# Stepwise edits to a nanobody against a Saccharicrinis aurantiacus thioesterase family protein

The target is a thioesterase family protein from Saccharicrinis aurantiacus, and the sequence used here may be a single domain of it. The site considered lies mostly in loops, which supply target Ile22, Asp30, Asn31, Leu32, Tyr33, Tyr75 and Ile76. Asp19, Ser24 and Asn25 lie in helices, and Glu77 lies in a strand.

Target sequence: MKNSLKQGMSLSFKKMITDNLIASNQNLGDNLYATTPSLLLLMEQTCNILLNKHLPKEHTTITAEINIKHTKPIYIEETVTTSVHLKYIDDEKLFFDFVLLDDENDVIAIGAHERIIVNKNNLIAEPKAPKV

The binder is a 121-residue nanobody (VHH), numbered sequentially along its chain rather than by an antibody scheme.

Starting design: QVQLVESGGGLVQAGGSLRLSCAASGFTFSSYIMYWYRQAPGKEREWVAAISQNGDSTRYADSVKGRFTISRDNAKNTVYLQMNSLKPEDTAVYYCNVNIEQPDGTTERYWGQGTQVTVSA

Folding the sequences together gives this model.
Amino acid sequence: MKNSLKQGMSLSFKKMITDNLIASNQNLGDNLYATTPSLLLLMEQTCNILLNKHLPKEHTTITAEINIKHTKPIYIEETVTTSVHLKYIDDEKLFFDFVLLDDENDVIAIGAHERIIVNKNNLIAEPKAPKV
Amino acid sequence: QVQLVESGGGLVQAGGSLRLSCAASGFTFSSYIMYWYRQAPGKEREWVAAISQNGDSTRYADSVKGRFTISRDNAKNTVYLQMNSLKPEDTAVYYCNVNIEQPDGTTERYWGQGTQVTVSA
Repeated sequence: MKNSLKQGMSLSFKKMITDNLIASNQNLGDNLYATTPSLLLLMEQTCNILLNKHLPKEHTTITAEINIKHTKPIYIEETVTTSVHLKYIDDEKLFFDFVLLDDENDVIAIGAHERIIVNKNNLIAEPKAPKV
Repeated sequence: QVQLVESGGGLVQAGGSLRLSCAASGFTFSSYIMYWYRQAPGKEREWVAAISQNGDSTRYADSVKGRFTISRDNAKNTVYLQMNSLKPEDTAVYYCNVNIEQPDGTTERYWGQGTQVTVSA
């Protein structure tokens, strides 16, 4: 595999929690906190920003595993900083650590994330020929 | 057509109270988070408070926390802002706001005309 990824690469990305990221807009209860899917989206987007700089155009990644622990809620109009760290590379497997911080630098979530590098052509299956 | 009409502003002495109302029409009110914002002269519009669709959850900017209370009455399509212990720095035009997803997938922000709150020292 030809890419410029190296162990120890990291990226931080700051974003305000908007109404599309919260529970009451996702049918997950009547509350104004950012949901687990929304925090995972921010984490995966941050990984994508890092990876897109270092992968060739014919390659992408797919998610193999996410482990997350929530330690503090975060709410509408608050700001989250997502930090991802490429801890380990094992051929096509990429292992990230991640942390999400609020604007007081308190940890709101922490975890680990595995990506697998794949060729984009392998994600597009050709239809089998129909029976005659 | 979406319409938001704020009322209840006025002149009040520091330490006083006011209650703002925002009458909403042209959308299914109970399906949306409602917001209050304010804009002081020469400053950018800033968020003040938010309330969830059924009213069970509320959030406030730090500058108003403990002094302001947002509420809603879904039967009357109205959102309220109770403002207590008012300070001169609360002087601003107050706006209610709703954000509505359009058929093309974009989100449109709607604002009322605003109501002036002036707090004298």

All structures and outcomes below are computed predictions, and none has been tested by experiment. Each step edits the running best and is compared with it. The first running best is the starting design, which the model cannot place on the target with confidence.

## Step 1: N99Y

For N99Y, in CDR3, the predicted call is that binding goes down. A small amide gives way to a large aromatic ring with a hydroxyl. Neither version has a reliable pose, so the decline cannot be traced to a contact. The edit is dropped.

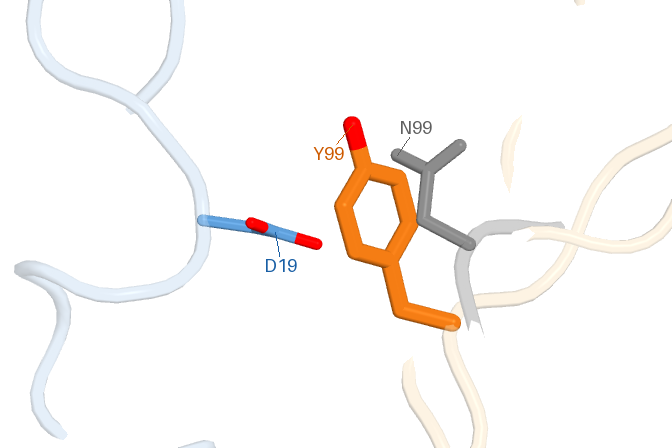
Close-up of N99Y with target Asp19, showing the old side chain in gray, the new one in orange and the target in blue, as in all the close-ups. Dashes in these pictures mark polar contacts in a single prediction; the text counts only contacts that most of the models share.

## Step 2: N99W

The modelled interaction between the target and the N99W variant suffers. Tryptophan is bulkier still, and the binder again finds no settled placement. The failure of both aromatics suggests that position 99 tolerates bulk poorly, although no contacts are available to confirm this. Asn99 stays.

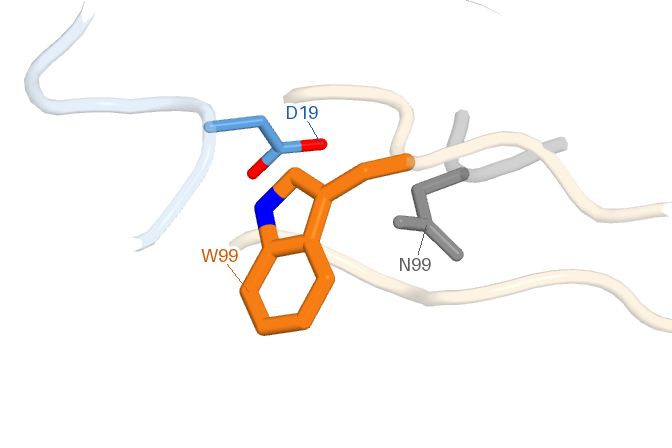
Close-up of N99W with target Asp19.

## Step 3: S57M

The S57M variant is predicted to be affinity-reducing. It trades a short hydroxyl side chain in CDR2 for a long, flexible, hydrophobic one. The binding mode is uncertain before and after, leaving no structural explanation, and the edit is discarded.

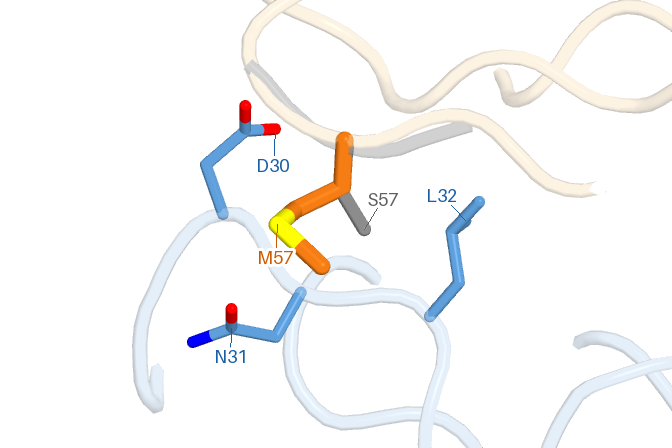
Close-up of S57M with target Asp30, Asn31 and Leu32.

## Step 4: R59T

With R59T, predicted binding is weakened relative to the running best. This CDR2 position loses both its positive charge and its long reach. Without a dependable pose for either design, it is unclear which loss matters. Arg59 is retained.

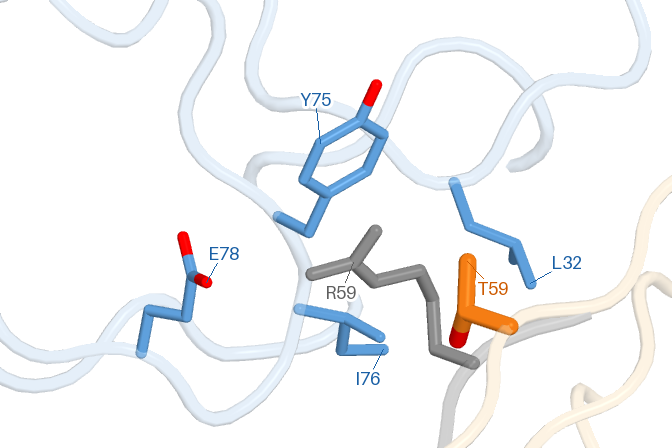
Close-up of R59T with target Leu32, Tyr75, Ile76 and Glu78.

## Step 5: I51V

The call for I51V is that predicted binding stays about flat. Valine preserves the branched, hydrophobic character of this CDR2 residue while removing one carbon, which is consistent with a neutral result. The pose remains unresolved, and the edit is not carried forward.

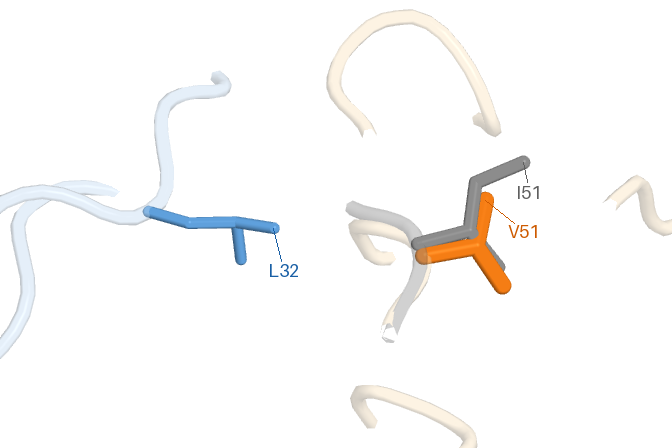
Close-up of I51V with target Leu32.

## Step 6: A50K

In the A50K variant, the computed interaction with the target suffers. A methyl group at the start of CDR2 becomes a long, positively charged chain. Such a chain may be hard to accommodate here, but neither design docks convincingly enough to show why. The starting design remains the running best.

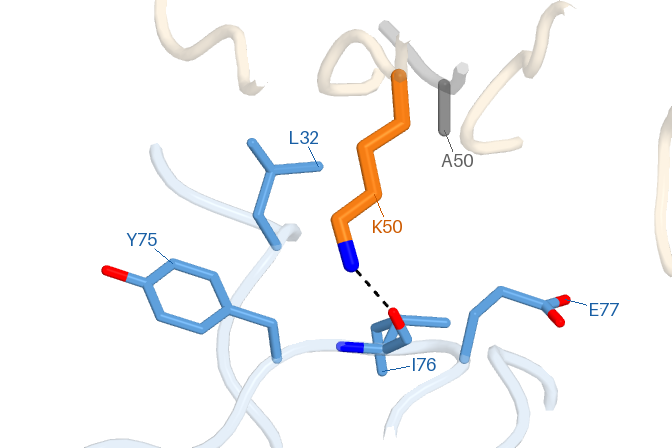
Close-up of A50K with target Leu32, Tyr75, Ile76 and Glu77.

## Step 7: S57D and T58F

Made together in CDR2, S57D and T58F are classed by the prediction as affinity-enhancing. The binder, previously unplaced, now adopts a confident pose. Its Asp57 rests against target Asn31 and Leu32 and hydrogen-bonds to the backbone of Leu32, while its Phe58 only grazes Leu32.

A short carboxylate is well suited to accepting a hydrogen bond from a loop backbone, which the methionine side chain of step 3 could do only poorly. Asp57 makes the more substantial contacts, but neither edit is tested alone, so the gain belongs to the pair. Both enter the running best.

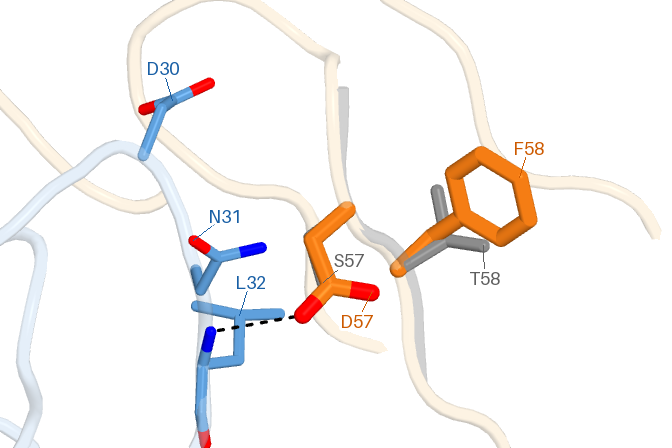
Close-up of S57D and T58F with target Asp30, Asn31 and Leu32.

## Step 8: N99Y

When N99Y is applied to the new running best, predicted binding is greatly weakened. Binder Asn99 lies against target Asp19 and hydrogen-bonds to it, whereas the Tyr99 variant no longer has a credible pose. Tyrosine can also donate a hydrogen bond, but its donor sits much farther from the backbone. Together with steps 1 and 2, this suggests that a compact polar group fits here and an aromatic ring does not. The edit is dropped.

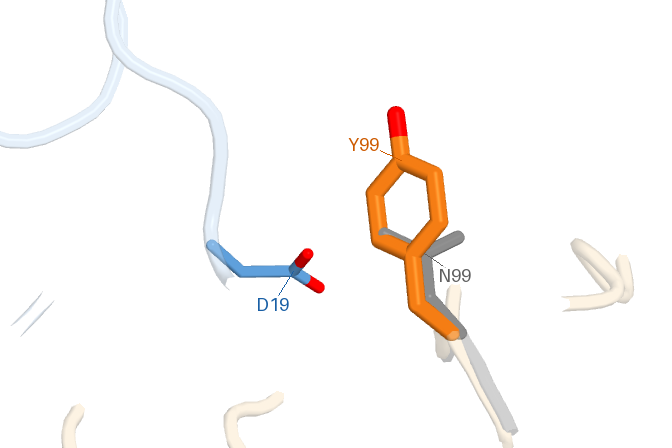
Close-up of N99Y with target Asp19, the variant overlaid on the earlier design's pose.

## Step 9: Q53T

For Q53T, the predicted call is that binding falls sharply. Binder Gln53, in CDR2, packs against target Ser24 and hydrogen-bonds to its side chain and backbone, as well as to Asn25. Its own backbone bonds to target Asp30. With threonine, the model can no longer place the binder reliably. The shorter, branched side chain probably cannot span the same partners as the glutamine amide, and Gln53 is kept.

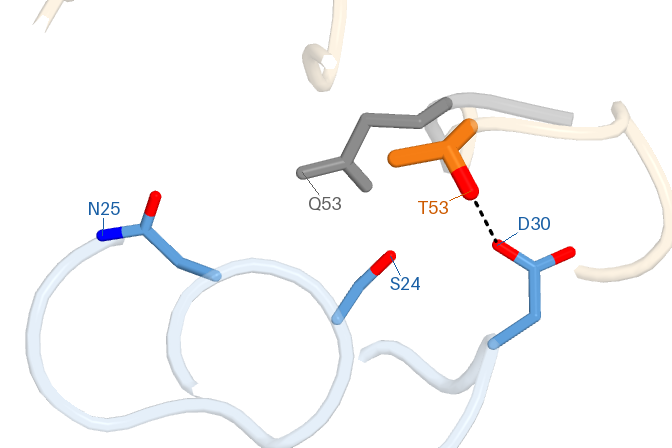
Close-up of Q53T with target Ser24, Asn25 and Asp30.

## Step 10: S52G

The modelled interaction between the target and the S52G variant suffers severely. Binder Ser52, also in CDR2, hydrogen-bonds to both the side chain and the backbone of target Asp30, and it nestles against Asp30 and Leu32. Glycine has no side chain to do this, and the pose becomes uncertain. The hydroxyl appears to be an anchor, although added loop flexibility may also contribute to the loss. The edit is rejected.

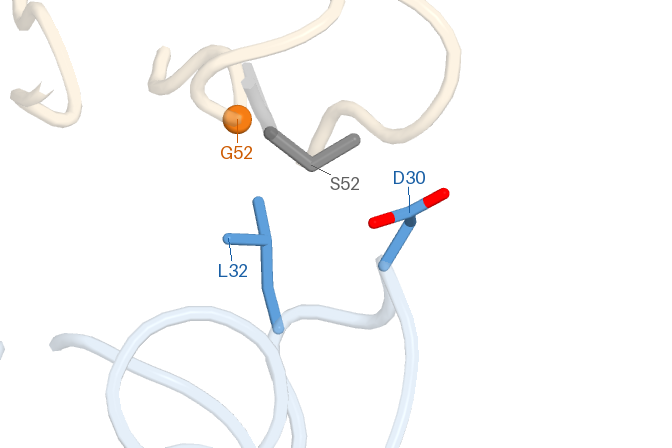
Close-up of S52G with target Asp30 and Leu32.

## Step 11: D56G

The D56G variant is predicted to be affinity-enhancing. Binder Asp56, in CDR2, makes a backbone hydrogen bond to target Asp30, but it also presses its own negative charge close to that carboxylate. Gly56 keeps the backbone bond while giving up the packing and the charge. Relief of repulsion is the likely source of the gain. Glycine plausibly works here, unlike at position 52, because the useful bond comes from the main chain. D56G joins the running best.

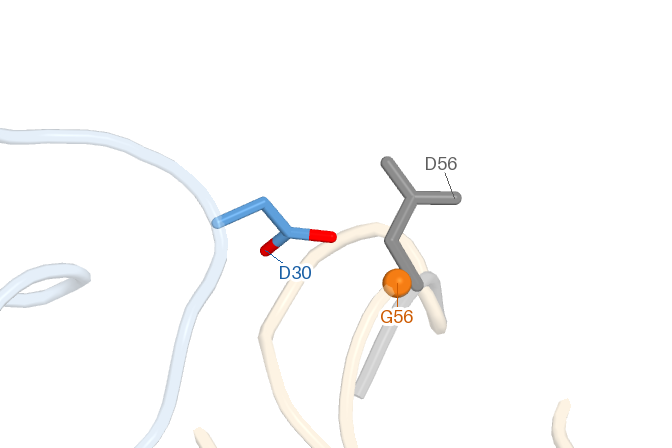
Close-up of D56G with target Asp30.

## Step 12: S52D

With S52D, predicted binding is far weaker than in the running best. The hydrogen bonds from binder Ser52 to target Asp30, and its packing against Asp30 and Leu32, give way to a complex with no trustworthy pose. Aspartate would replace a hydrogen-bond donor with a larger group that repels Asp30. Since glycine also fails, the position seems to need a small side chain that can donate. Ser52 stays.

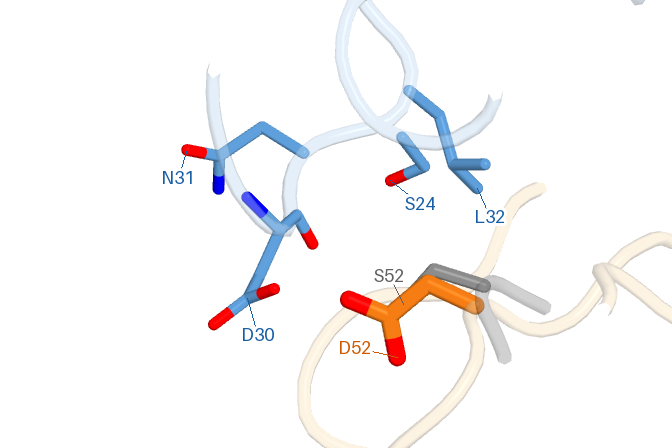
Close-up of S52D with target Ser24, Asp30, Asn31 and Leu32.

## Step 13: E101K

The call for E101K, in CDR3, is that predicted binding goes up. Neither Glu101 nor Lys101 touches the target consistently, so the contacts do not explain the result. The charge reversal might suit an acidic site at long range, or it might alter the shape of CDR3, but both ideas are conjecture. The edit is carried forward.

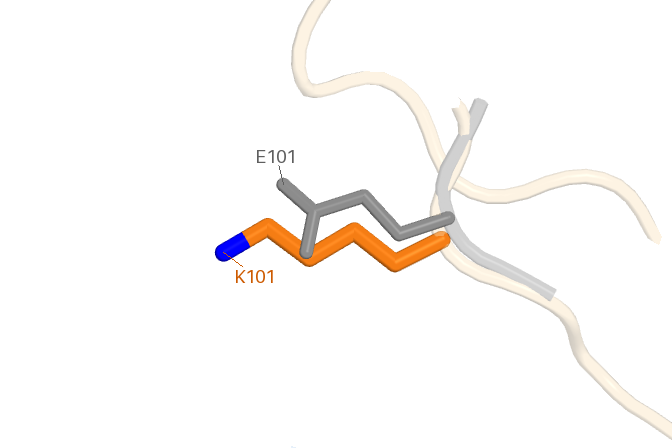
Close-up of E101K, with no target residue near enough to be drawn.

## Step 14: Q53P

The computed interaction between the target and the Q53P variant suffers. Binder Pro53 still lies against target Ser24, but the hydrogen bonds that Gln53 makes to Ser24, Asn25 and Asp30 are all gone. Proline has neither a polar side chain nor a backbone NH, which accounts for their loss. Packing alone appears to be an inadequate substitute, and the edit is discarded.

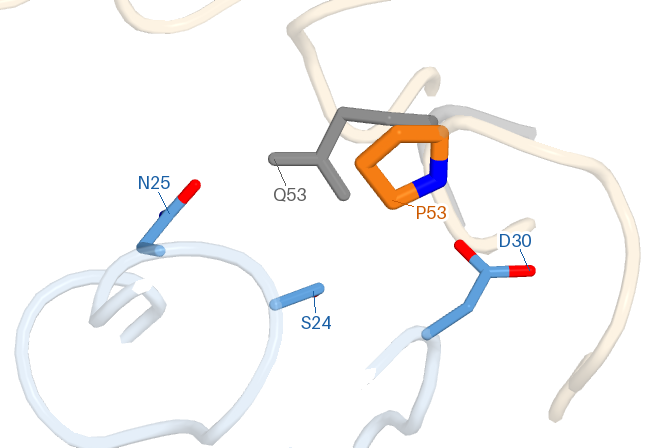
Close-up of Q53P with target Ser24, Asn25 and Asp30.

## Step 15: Q53T

Tried on the present running best, Q53T is predicted to be strongly affinity-reducing. This time the variant holds a pose, in which binder Thr53 packs against target Ser24 and hydrogen-bonds to Ser24 and Asp30 through both side chain and backbone. The glutamine's bond to target Asn25 is lost. Elsewhere, binder Ile33 gains contact with Ser24, and binder Asn54 stops packing against Asp30.

Neither threonine nor proline reaches Asn25, which suggests that the length of glutamine matters. The contacts do not explain why threonine, with more hydrogen bonding, fares worse than proline. Gln53 is retained.

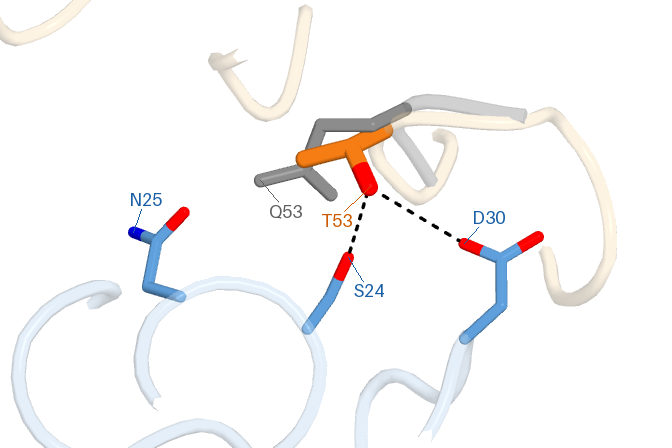
Close-up of Q53T with target Ser24, Asn25 and Asp30.

## Step 16: Y35K

With Y35K, in CDR1, predicted binding is improved relative to the running best. Binder Tyr35 hydrogen-bonds to target Asp19 and leans on Ile76. Lys35 keeps the contact with Ile76 and forms salt bridges with both Asp19 and Glu77, while binder Ile33 also comes to rest against Ile76. Lysine probably suits this spot because its amine complements the carboxylates and its aliphatic stem can still lie along the isoleucine. The edit is kept.

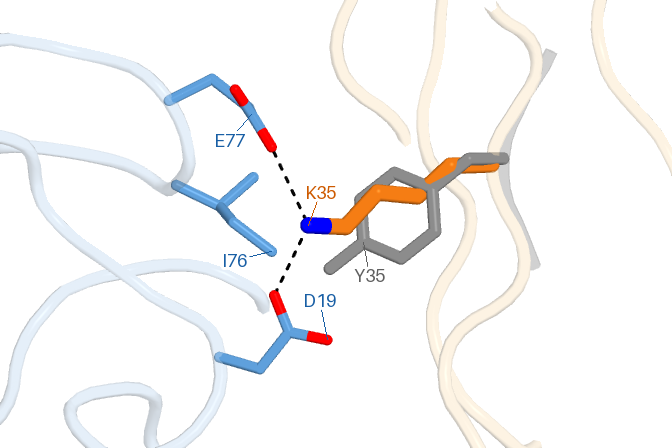
Close-up of Y35K with target Asp19, Ile76 and Glu77.

## The final design

The best design overall carries Y35K, D56G, S57D, T58F and E101K. It is predicted to bind far better than the starting design, and its interface is modelled with confidence.

Final design: QVQLVESGGGLVQAGGSLRLSCAASGFTFSSYIMKWYRQAPGKEREWVAAISQNGGDFRYADSVKGRFTISRDNAKNTVYLQMNSLKPEDTAVYYCNVNIKQPDGTTERYWGQGTQVTVSA

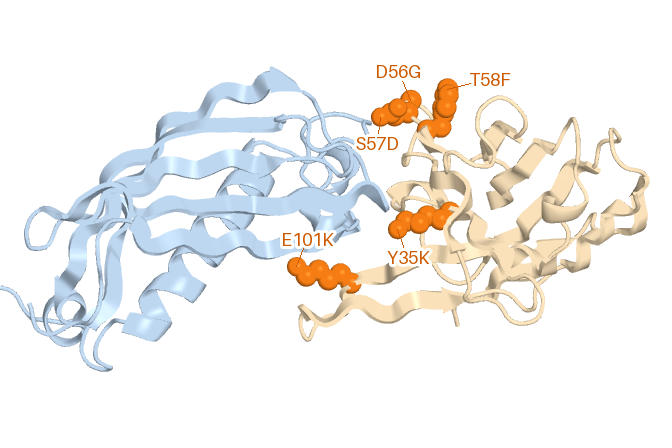
The whole final complex, with the target in pale blue, the binder in pale orange and the side chains that differ from the start as orange spheres.

## What this target wants from a binder

The predictions favor a CDR2 that surrounds target Asp30 with hydrogen-bond donors. These come from the small hydroxyl side chain of binder Ser52 and from the backbone of Gln53, Asn54, Gly55 and Gly56. Position 53 does best with a long, neutral amide that reaches target Ser24 and Asn25. Binder Asp57 bonds to the backbone of target Leu32, although its benefit is seen only together with Phe58.

At target Asp19 and Glu77, the predictions favor a flexible positive side chain at binder position 35 and a compact amide at position 99, which bonds to Asp19. Framework residues Tyr37 and Trp47 add a hydrogen bond and packing at Glu77. Binder Ile33 and Arg59 cover target Leu32 and Ile76, with Arg59 also reaching Tyr75. Lysine is preferred to glutamate at position 101, for reasons the contacts do not reveal.

The predictions disfavor acidic side chains at binder positions 52 and 56, beside target Asp30, as well as glycine at 52, threonine or proline at 53, and aromatic bulk at 99. Lysine at 50, methionine at 57 and threonine at 59 are also disfavored, on the weaker evidence of designs without a settled pose.